# Designing a minibinder for a Bacteroidota methyltransferase type 12 domain-containing protein

How can a small protein grip a surface where oily and charged groups lie side by side? This site, on a methyltransferase type 12 domain-containing protein from Bacteroidota, sets helices bearing isoleucine, methionine, leucine and lysine beside loops rich in amides and acids. Every shift in binding described here is computed from predicted structures of the interface, and neither the shifts nor the structures are measured.

Target sequence: METIDTIKLLGQVPNQAPQVWADIGAGTGVFTVALQMLLAPQSTVWAVDKNPHVLWSLPKQNEVNISVEEGNFERAMDLPLFDGIVMANALHYATDPAVVLQNVLQHLKPSGTFILIEYDTSIPNPPWVPYPVSLAHFQKLASQLGLNSPKELHRVSSQYGQNSIYSVSCQSLQKS

Starting binder: MNYDPENSEEAIALLLKLKAAYIARSKGEDPPYSKEEREKMKKALRKFLEKEGIKPENFPFFK

This is the structural model for those sequences.
């Protein structure tokens, strides 16, 4: 996936005032770096992953701070509240995505933005995409989890399984 | 000088240069490129972004 595709998948993020965002299941930090390019100066991105080793070497640029944290999104995480959360290519490892999303979304501020980036398929492809979350599946999850109706931001062709990768944005409807 | 990017990698490099200049100006510092250079860079990047379907206003230096 080229850098330009990561920018397209994130769409428009707040760029006029400092923000605190999380990249949950950050992996190698592809979307952490994309957020770093898009967010306003003095923003912070928390790059959270089960195996955070490569995240420590991410570039310090654009006056966007990166806070690297070891975390397992299937368990309780010691994280602050965020203005926005991205989960990219991570949720499909969860056998119960509703439980994982509930765990992750507790860290989202009221009216905060949640962005999901996933393969639009219901056909498992283990070990790479064992539990896919199609757009239709996520739309049902969002209604169950107190999110507004997901808005599709972008869609790219995927070399993996010939399915497209979609991105959606939604906001928490819950009060603080 | 012709700043027109031939590929997405060159466009990202241009974006980073413009963001660095934006940050310097927001701090009251001299930006790394002249005003004439920045305007040529903005024109080139806007053209690329529009071709890719990316709204230029997603970036603060186009406001």
């Amino acid at each position: 996936m080229e850098t330009i595709d990561t920018i397209k998948l994130l769409g428009q993020v707040p760029n006029q005032a400092p923000q605190v965002w999380a990249d949950i299941g950050a992996g190698t930090g592809v979307f952490t770096v994309a957020l770093q390019m898009l967010l306003a100066p003095q923003s912070t991105v928390w790059a959270v992953d089960k195996n955070p080793h490569v995240l420590w070497s991410l570039p310090k640029q654009n006056e966007v701070n990166i806070s690297v944290e070891e975390g397992n999104f299937e368990r309780a995480m010691d994280l602050p509240l965020f203005d926005g959360i991205v989960m990219a290519n991570a949720l499909h490892y969860a056998t119960d995505p509703a439980v994982v999303l509930q765990n992750v979304l507790q860290h989202l501020k009221p009216s905060g933005t949640f962005i999901l980036i996933e393969y639009d398929t219901s056909i498992p492809n283990p070990p790479w995409v064992p539990y896919p979350v199609s757009l239709a599946h996520f739309q049902k999850l969002a209604s169950q989890l107190g999110l507004n109706s997901p808005k599709e931001l972008h869609r790219v062709s995927s070399q993996y399984g010939q399915n497209s990768i979609y991105s959606v944005s939604c906001q928490s409807l819950q009060k603080s | 000088m012709n700043y027109d990017p031939e590929n997405s990698e060159e466009a990202i490099a241009l974006l980073l240069k413009l963001k660095a200049a934006y940050i310097a100006r927001s701090k009251g510092e001299d930006p790394p490129y002249s005003k004439e250079e920045r305007e040529k860079m903005k024109k080139a990047l806007r053209k690329f972004l529009e071709k890719e379907g990316i709204k230029p206003e997603n970036f603060p230096f186009f406001k």

Each mutant is made from, and compared with, the best design so far, called the incumbent. All changes are in the binder.

## I23Y+E52Q

Problem: I23, in the first helix, rests against target P41, N62 and E63, while E52, in the second, forms a salt bridge with target K8. What do an aromatic ring and a neutral amide do here?

Solution: They bring a large predicted loss, and the mutant cannot be placed reliably on the target. Added bulk, lost charge or both may be responsible.

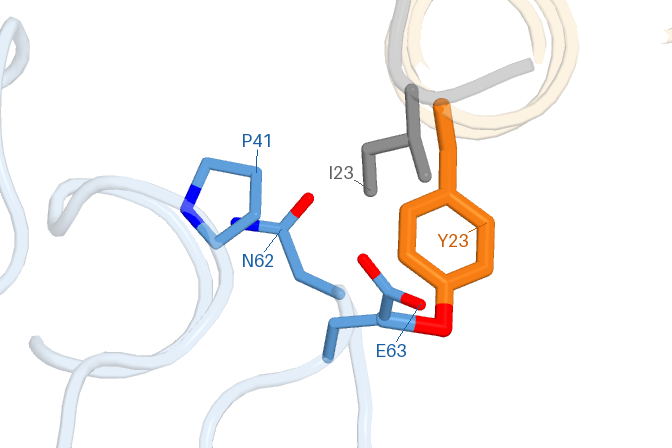
I23Y beside target P41, N62 and E63, with the old side chain gray, the new one orange and target residues blue. Throughout, dashed lines are the polar contacts of just the one model drawn; the text goes by what most predictions agree on, which may be fewer bonds.

## R25L+K63R

Problem: R25, in the first helix, has no lasting target contact, and terminal K63 grazes target N15 and Q16. How do leucine and arginine compare?

Solution: The pair is expected to help and becomes the incumbent. R63 lies against target Q16, perhaps aided by its broad guanidinium group, while L25 stays out of the interface. Neither change is tested alone.

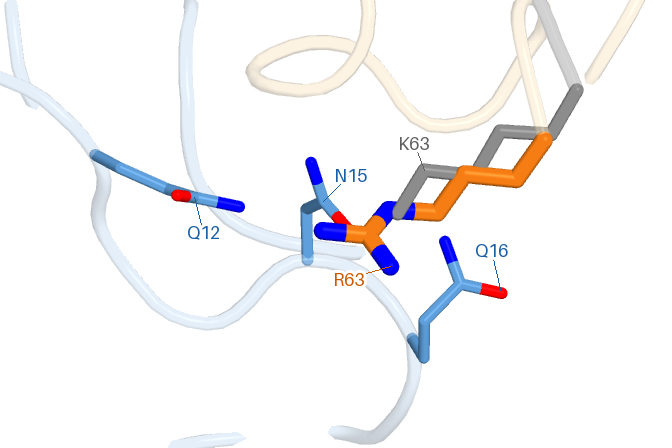
K63R with target Q12, N15 and Q16.

## L16T+N58H

Problem: L16, in the first helix, brushes target M37 and N62. Loop residue N58 meets target Q12 and makes a backbone hydrogen bond to target N15. What follows from threonine and histidine?

Solution: The calculation disfavors them. H58 keeps those contacts and adds target G11, T16 grazes only target M37, and binder Y22 loses its contact with target P41. That loss may outweigh the contacts gained, though the responsible change is unclear.

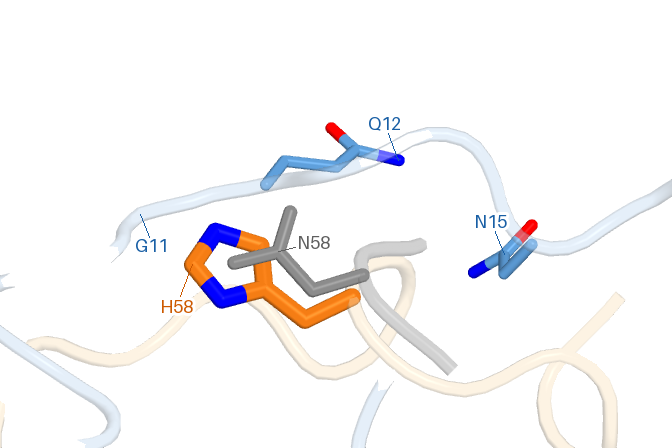
N58H with target G11, Q12 and N15.

## I23Y+E52Q on the R25L+K63R background

Problem: In the incumbent, I23 still meets target P41, N62 and E63, and E52 still pairs with target K8. How do tyrosine and glutamine fare now?

Solution: Again they are predicted to be very harmful. Y23 loses target N62, and Q52 trades the salt bridge for hydrogen bonds to target K8. The ring may fit poorly, or neutral bonds may be a weak substitute for paired charges.

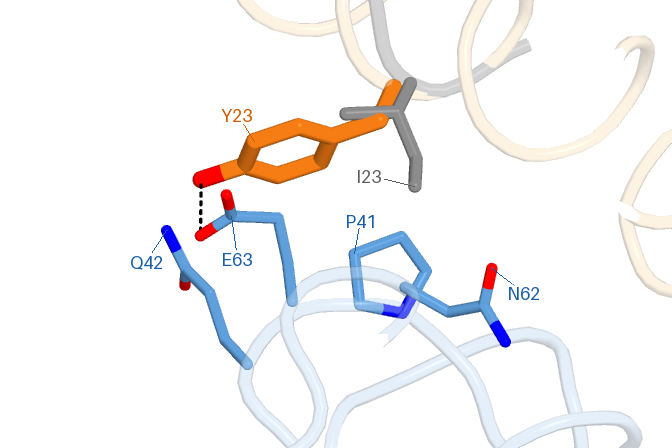
I23Y with target P41, Q42, N62 and E63.

## L15D

Problem: L15, in the first helix, only skims target I7 and M37. What happens when it becomes aspartate?

Solution: This is expected to hurt badly, and no dependable bound arrangement emerges. A carboxylate beside two nonpolar side chains probably gives up water without finding a partner.

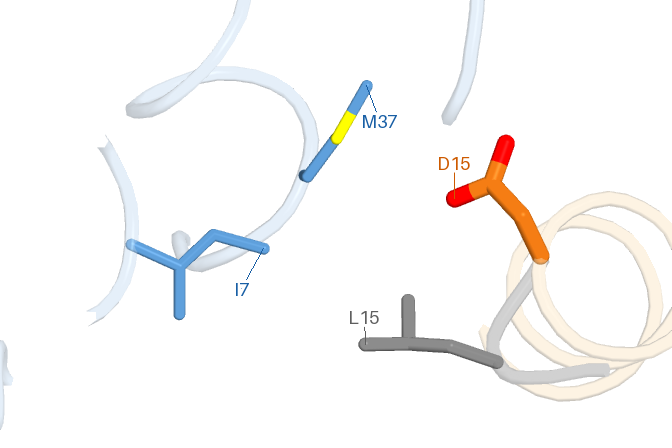
L15D, overlaid on the earlier design's pose, with target I7 and M37.

## I23V

Problem: Valine keeps the branching of I23 but is one carbon smaller. Does that matter against target P41, N62 and E63?

Solution: The change is predicted to be harmless, with no real gain, so I23 stays. V23 keeps target N62 and E63 but loses P41, and binder L16 replaces I12 against target M37. A compact, branched side chain seems sufficient.

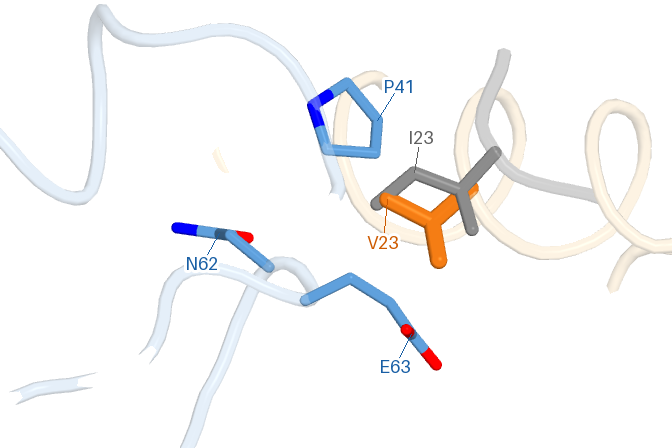
I23V with target P41, N62 and E63.

## S8D+E9D

Problem: Early in the first helix, S8 hydrogen-bonds to target E2 and touches target I4, while E9 has no regular partner. What do two aspartates do?

Solution: They are strongly disfavored by the calculation. Both put negative charge near target E2, and the serine's hydrogen bond is gone. Repulsion is the likely cause, although its division between the changes is unknown.

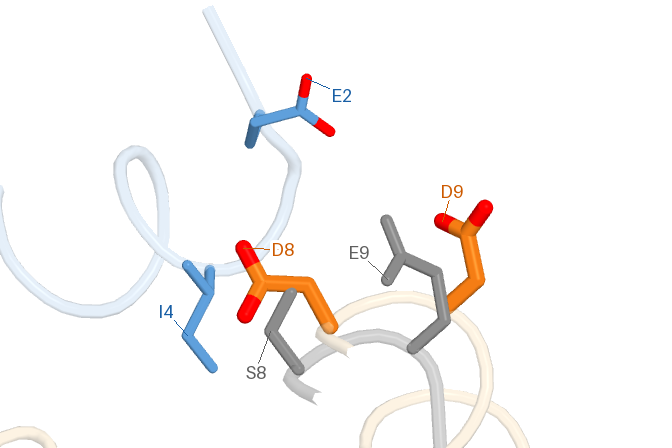
S8D+E9D with target E2 and I4.

## N58L

Problem: N58 lies against target Q12, its backbone bonded to target N15. How does leucine, similar in shape but nonpolar, compare?

Solution: The result is a predicted loss. Like histidine earlier, leucine keeps both contacts and adds target G11, so the contacts do not explain the outcome. Asparagine may simply suit this loop's shape or polar surroundings better.

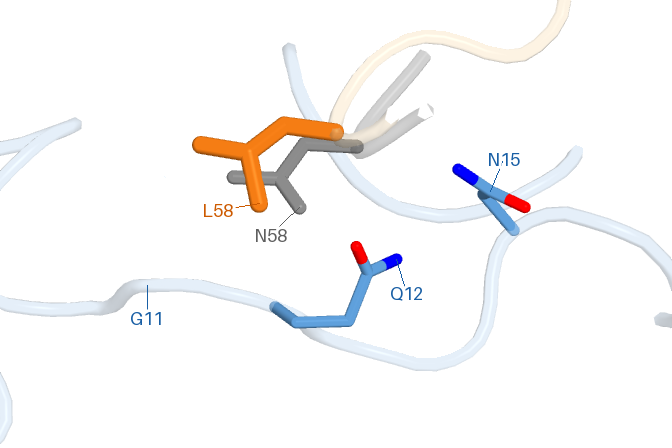
N58L with target G11, Q12 and N15.

## L15I

Problem: L15 lightly touches target I7 and M37. What comes of moving its branch point nearer the backbone?

Solution: A predicted gain makes this mutant the incumbent. I15 itself only grazes target I7, but binder F48 now meets target I4, and binder F59 meets target I7. The benefit may be indirect, with isoleucine keeping the patch nonpolar while letting those rings settle.

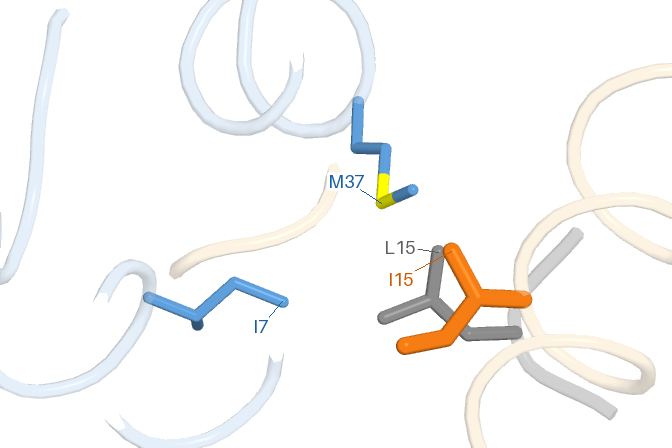
L15I with target I7 and M37.

## Y22R

Problem: In the incumbent, Y22 of the first helix leans on target P41. What if a flexible, charged arginine replaces the ring?

Solution: A large loss is predicted. R22 leaves the proline and merely brushes target Q16, while binder F48 loses target I4. Aromatic faces pair well with proline rings, which is probably what arginine fails to reproduce.

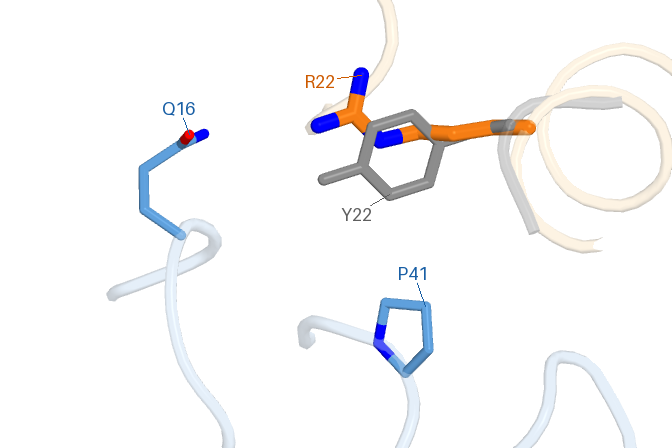
Y22R with target Q16 and P41.

## E52I

Problem: E52 both lies along target K8 and pairs with its charge. How does a pure hydrocarbon side chain fare?

Solution: Isoleucine is expected to hurt. It touches target I4 and K8 and makes a backbone hydrogen bond to the latter, but the salt bridge disappears, as does binder F48's contact with target I4. The new packing apparently cannot repay those losses.

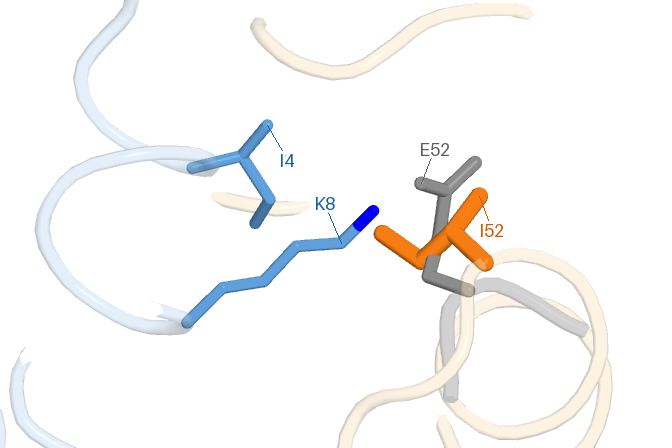
E52I with target I4 and K8.

## K19H+S26R

Problem: In the first helix, K19 hydrogen-bonds to the backbone of target Q36, M37 and L39 and touches target N62, while S26 has no stable contact. What do histidine and arginine bring?

Solution: The calculation strongly favors this mutant, the new incumbent. H19 keeps only the hydrogen bond to target M37 and sits against target M37 and N62, while R26 grazes target P41. Binder I15 and F59 also close on the methionine. Tighter nonpolar packing may outweigh the lost bonds, but neither change can be credited alone.

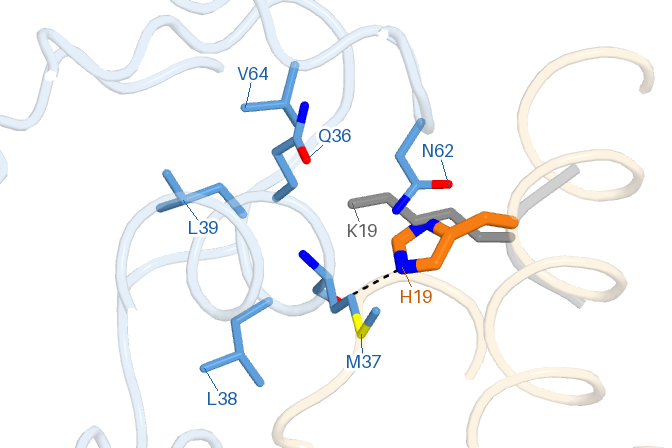
K19H with target Q36, M37, L38, L39, N62 and V64.

## E57R

Problem: Loop residue E57 makes a backbone hydrogen bond to target N15. Does reversing its charge matter?

Solution: Predicted binding is essentially unchanged, and E57 stays. R57 makes the same bond, presumably because a backbone contact asks little of the side chain.

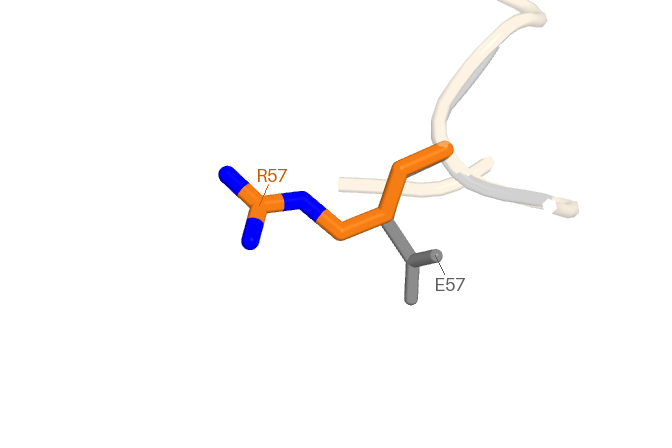
E57R, with no target residue near enough to draw.

## I23H+E57S

Problem: I23 spans target P41, N62 and E63, and the backbone of E57 binds target N15. How do histidine and serine perform?

Solution: Together they are predicted to be harmful. S57 keeps its bond, but H23 retains only target E63, and binder F59 loses target M37. Since position 57 tolerates arginine, histidine is the likelier cause, though this is unproven.

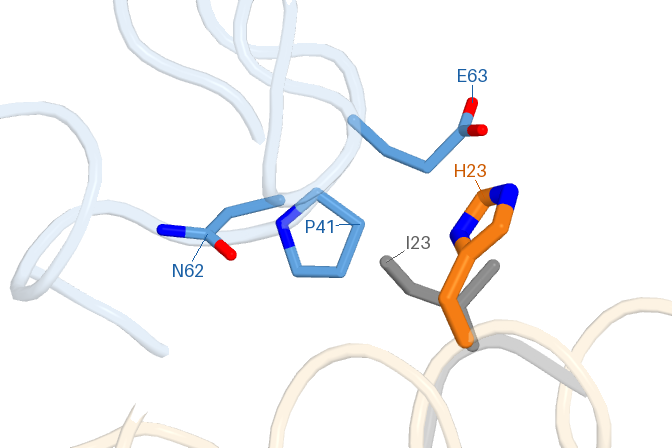
I23H with target P41, N62 and E63.

## I23H+F48M

Problem: I23 meets target P41, N62 and E63, while F48, in the second helix, rests on target I4. What results from histidine and methionine?

Solution: The predicted loss is large. H23 keeps all three contacts and bonds to the backbone of target N62, and binder R26 gains a salt bridge with target E63. However, M48 leaves the target, binder S8 loses its bond to target E2, and binder I12 and F59 lose target M37. Polar gains at one end seem unable to offset a loosened hydrophobic center.

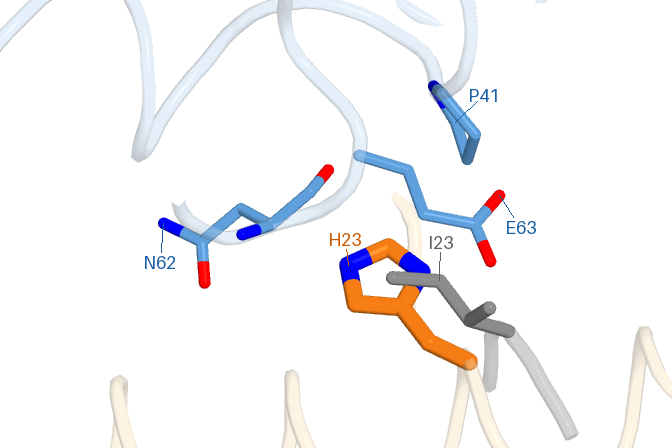
I23H with target P41, N62 and E63.

## F48L+F59Y

Problem: F48 touches target I4, and loop residue F59 nestles among target I7, M37 and L38. What if the first shrinks and the second gains a hydroxyl?

Solution: The pair is expected to hurt severely, leaving no trustworthy model of the complex. Leucine may not reach far enough, or the hydroxyl may be stranded among nonpolar groups.

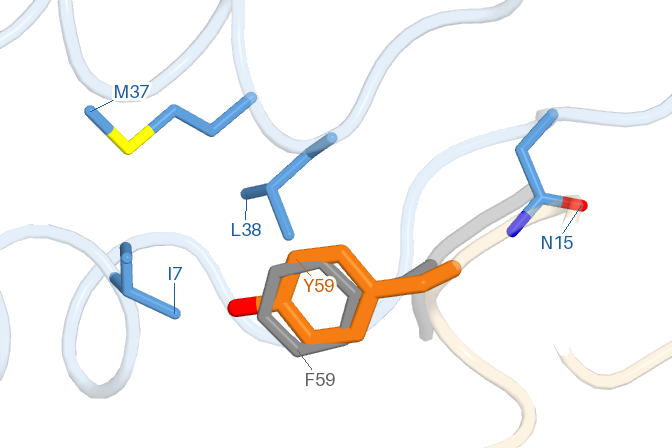
F59Y, overlaid on the earlier design's pose, with target I7, N15, M37 and L38.

## E52D+F59Y

Problem: E52 pairs with target K8, and F59 meets target I7, M37 and L38. How does a shorter acid combine with tyrosine?

Solution: This mutant is heavily disfavored by the calculation, and its placement is uncertain. Tyrosine is shared with the previous mutant and so is suspect, but aspartate may also fall short of the lysine.

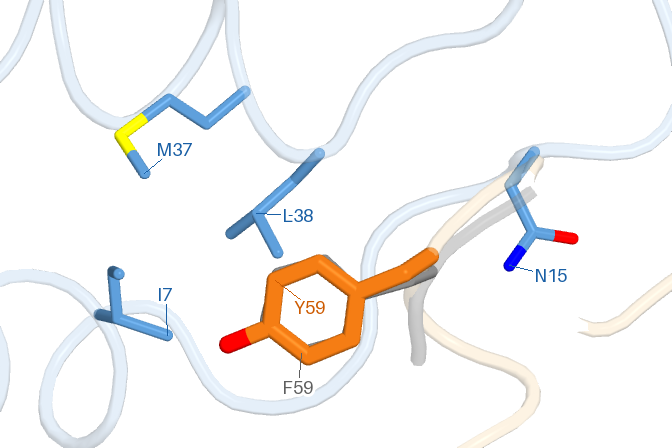
F59Y with target I7, N15, M37 and L38.

## I12V+L16V

Problem: In the first helix, I12 contacts target T3 and M37, while L16 skims target M37, Q61 and N62. What do two smaller valines do?

Solution: They are predicted to be roughly neutral and are not carried forward. V12 keeps both partners and V16 settles against target M37, while binder H19 stops packing against that methionine. Contacts also shift around target I4, and the gains and losses appear to cancel.

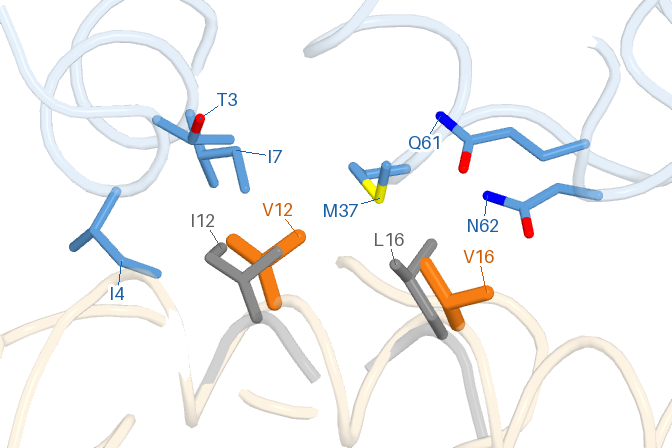
I12V+L16V with target T3, I4, I7, M37, Q61 and N62.

## What this target wants

The best design carries L15I+K19H+R25L+S26R+K63R. It shows a large predicted gain over the start, and its interface is modelled with confidence.

Final binder: MNYDPENSEEAIALILKLHAAYIALRKGEDPPYSKEEREKMKKALRKFLEKEGIKPENFPFFR

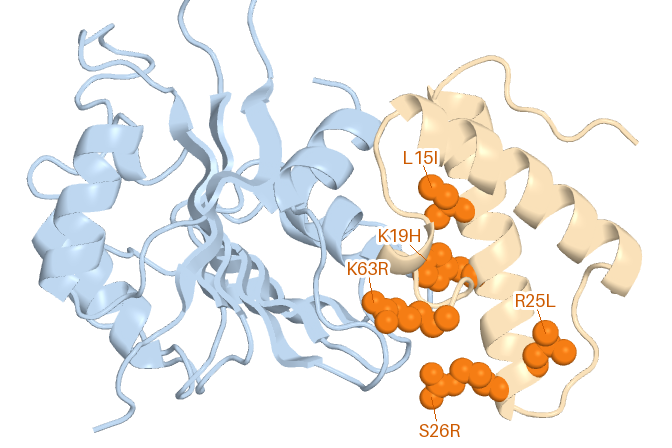
The final complex, with the target pale blue, the binder pale orange and side chains that differ from the start as orange spheres.

The predictions favor a nonpolar center, with binder I12, I15, F48, I54 and F59 covering target I4, I7, M37 and L38. Isoleucine is preferred to leucine at 15, and aspartate there is best avoided. Both phenylalanines look worth keeping, although they are only changed in pairs.

Toward target P41, N62 and E63, the calculation favors tyrosine over arginine at binder position 22 and a compact, branched residue at 23, where every mutant with a ring fares worse. H19 is favored together with R26, and R63 together with L25.

Around the center, the predictions favor matched polar groups: binder E52 opposite target K8, asparagine at binder position 58, and S8 beside target E2, without a pair of aspartates nearby. Binder K27 pairs with target E63 but is never varied, while position 57, which binds through its backbone, is predicted to accept either charge.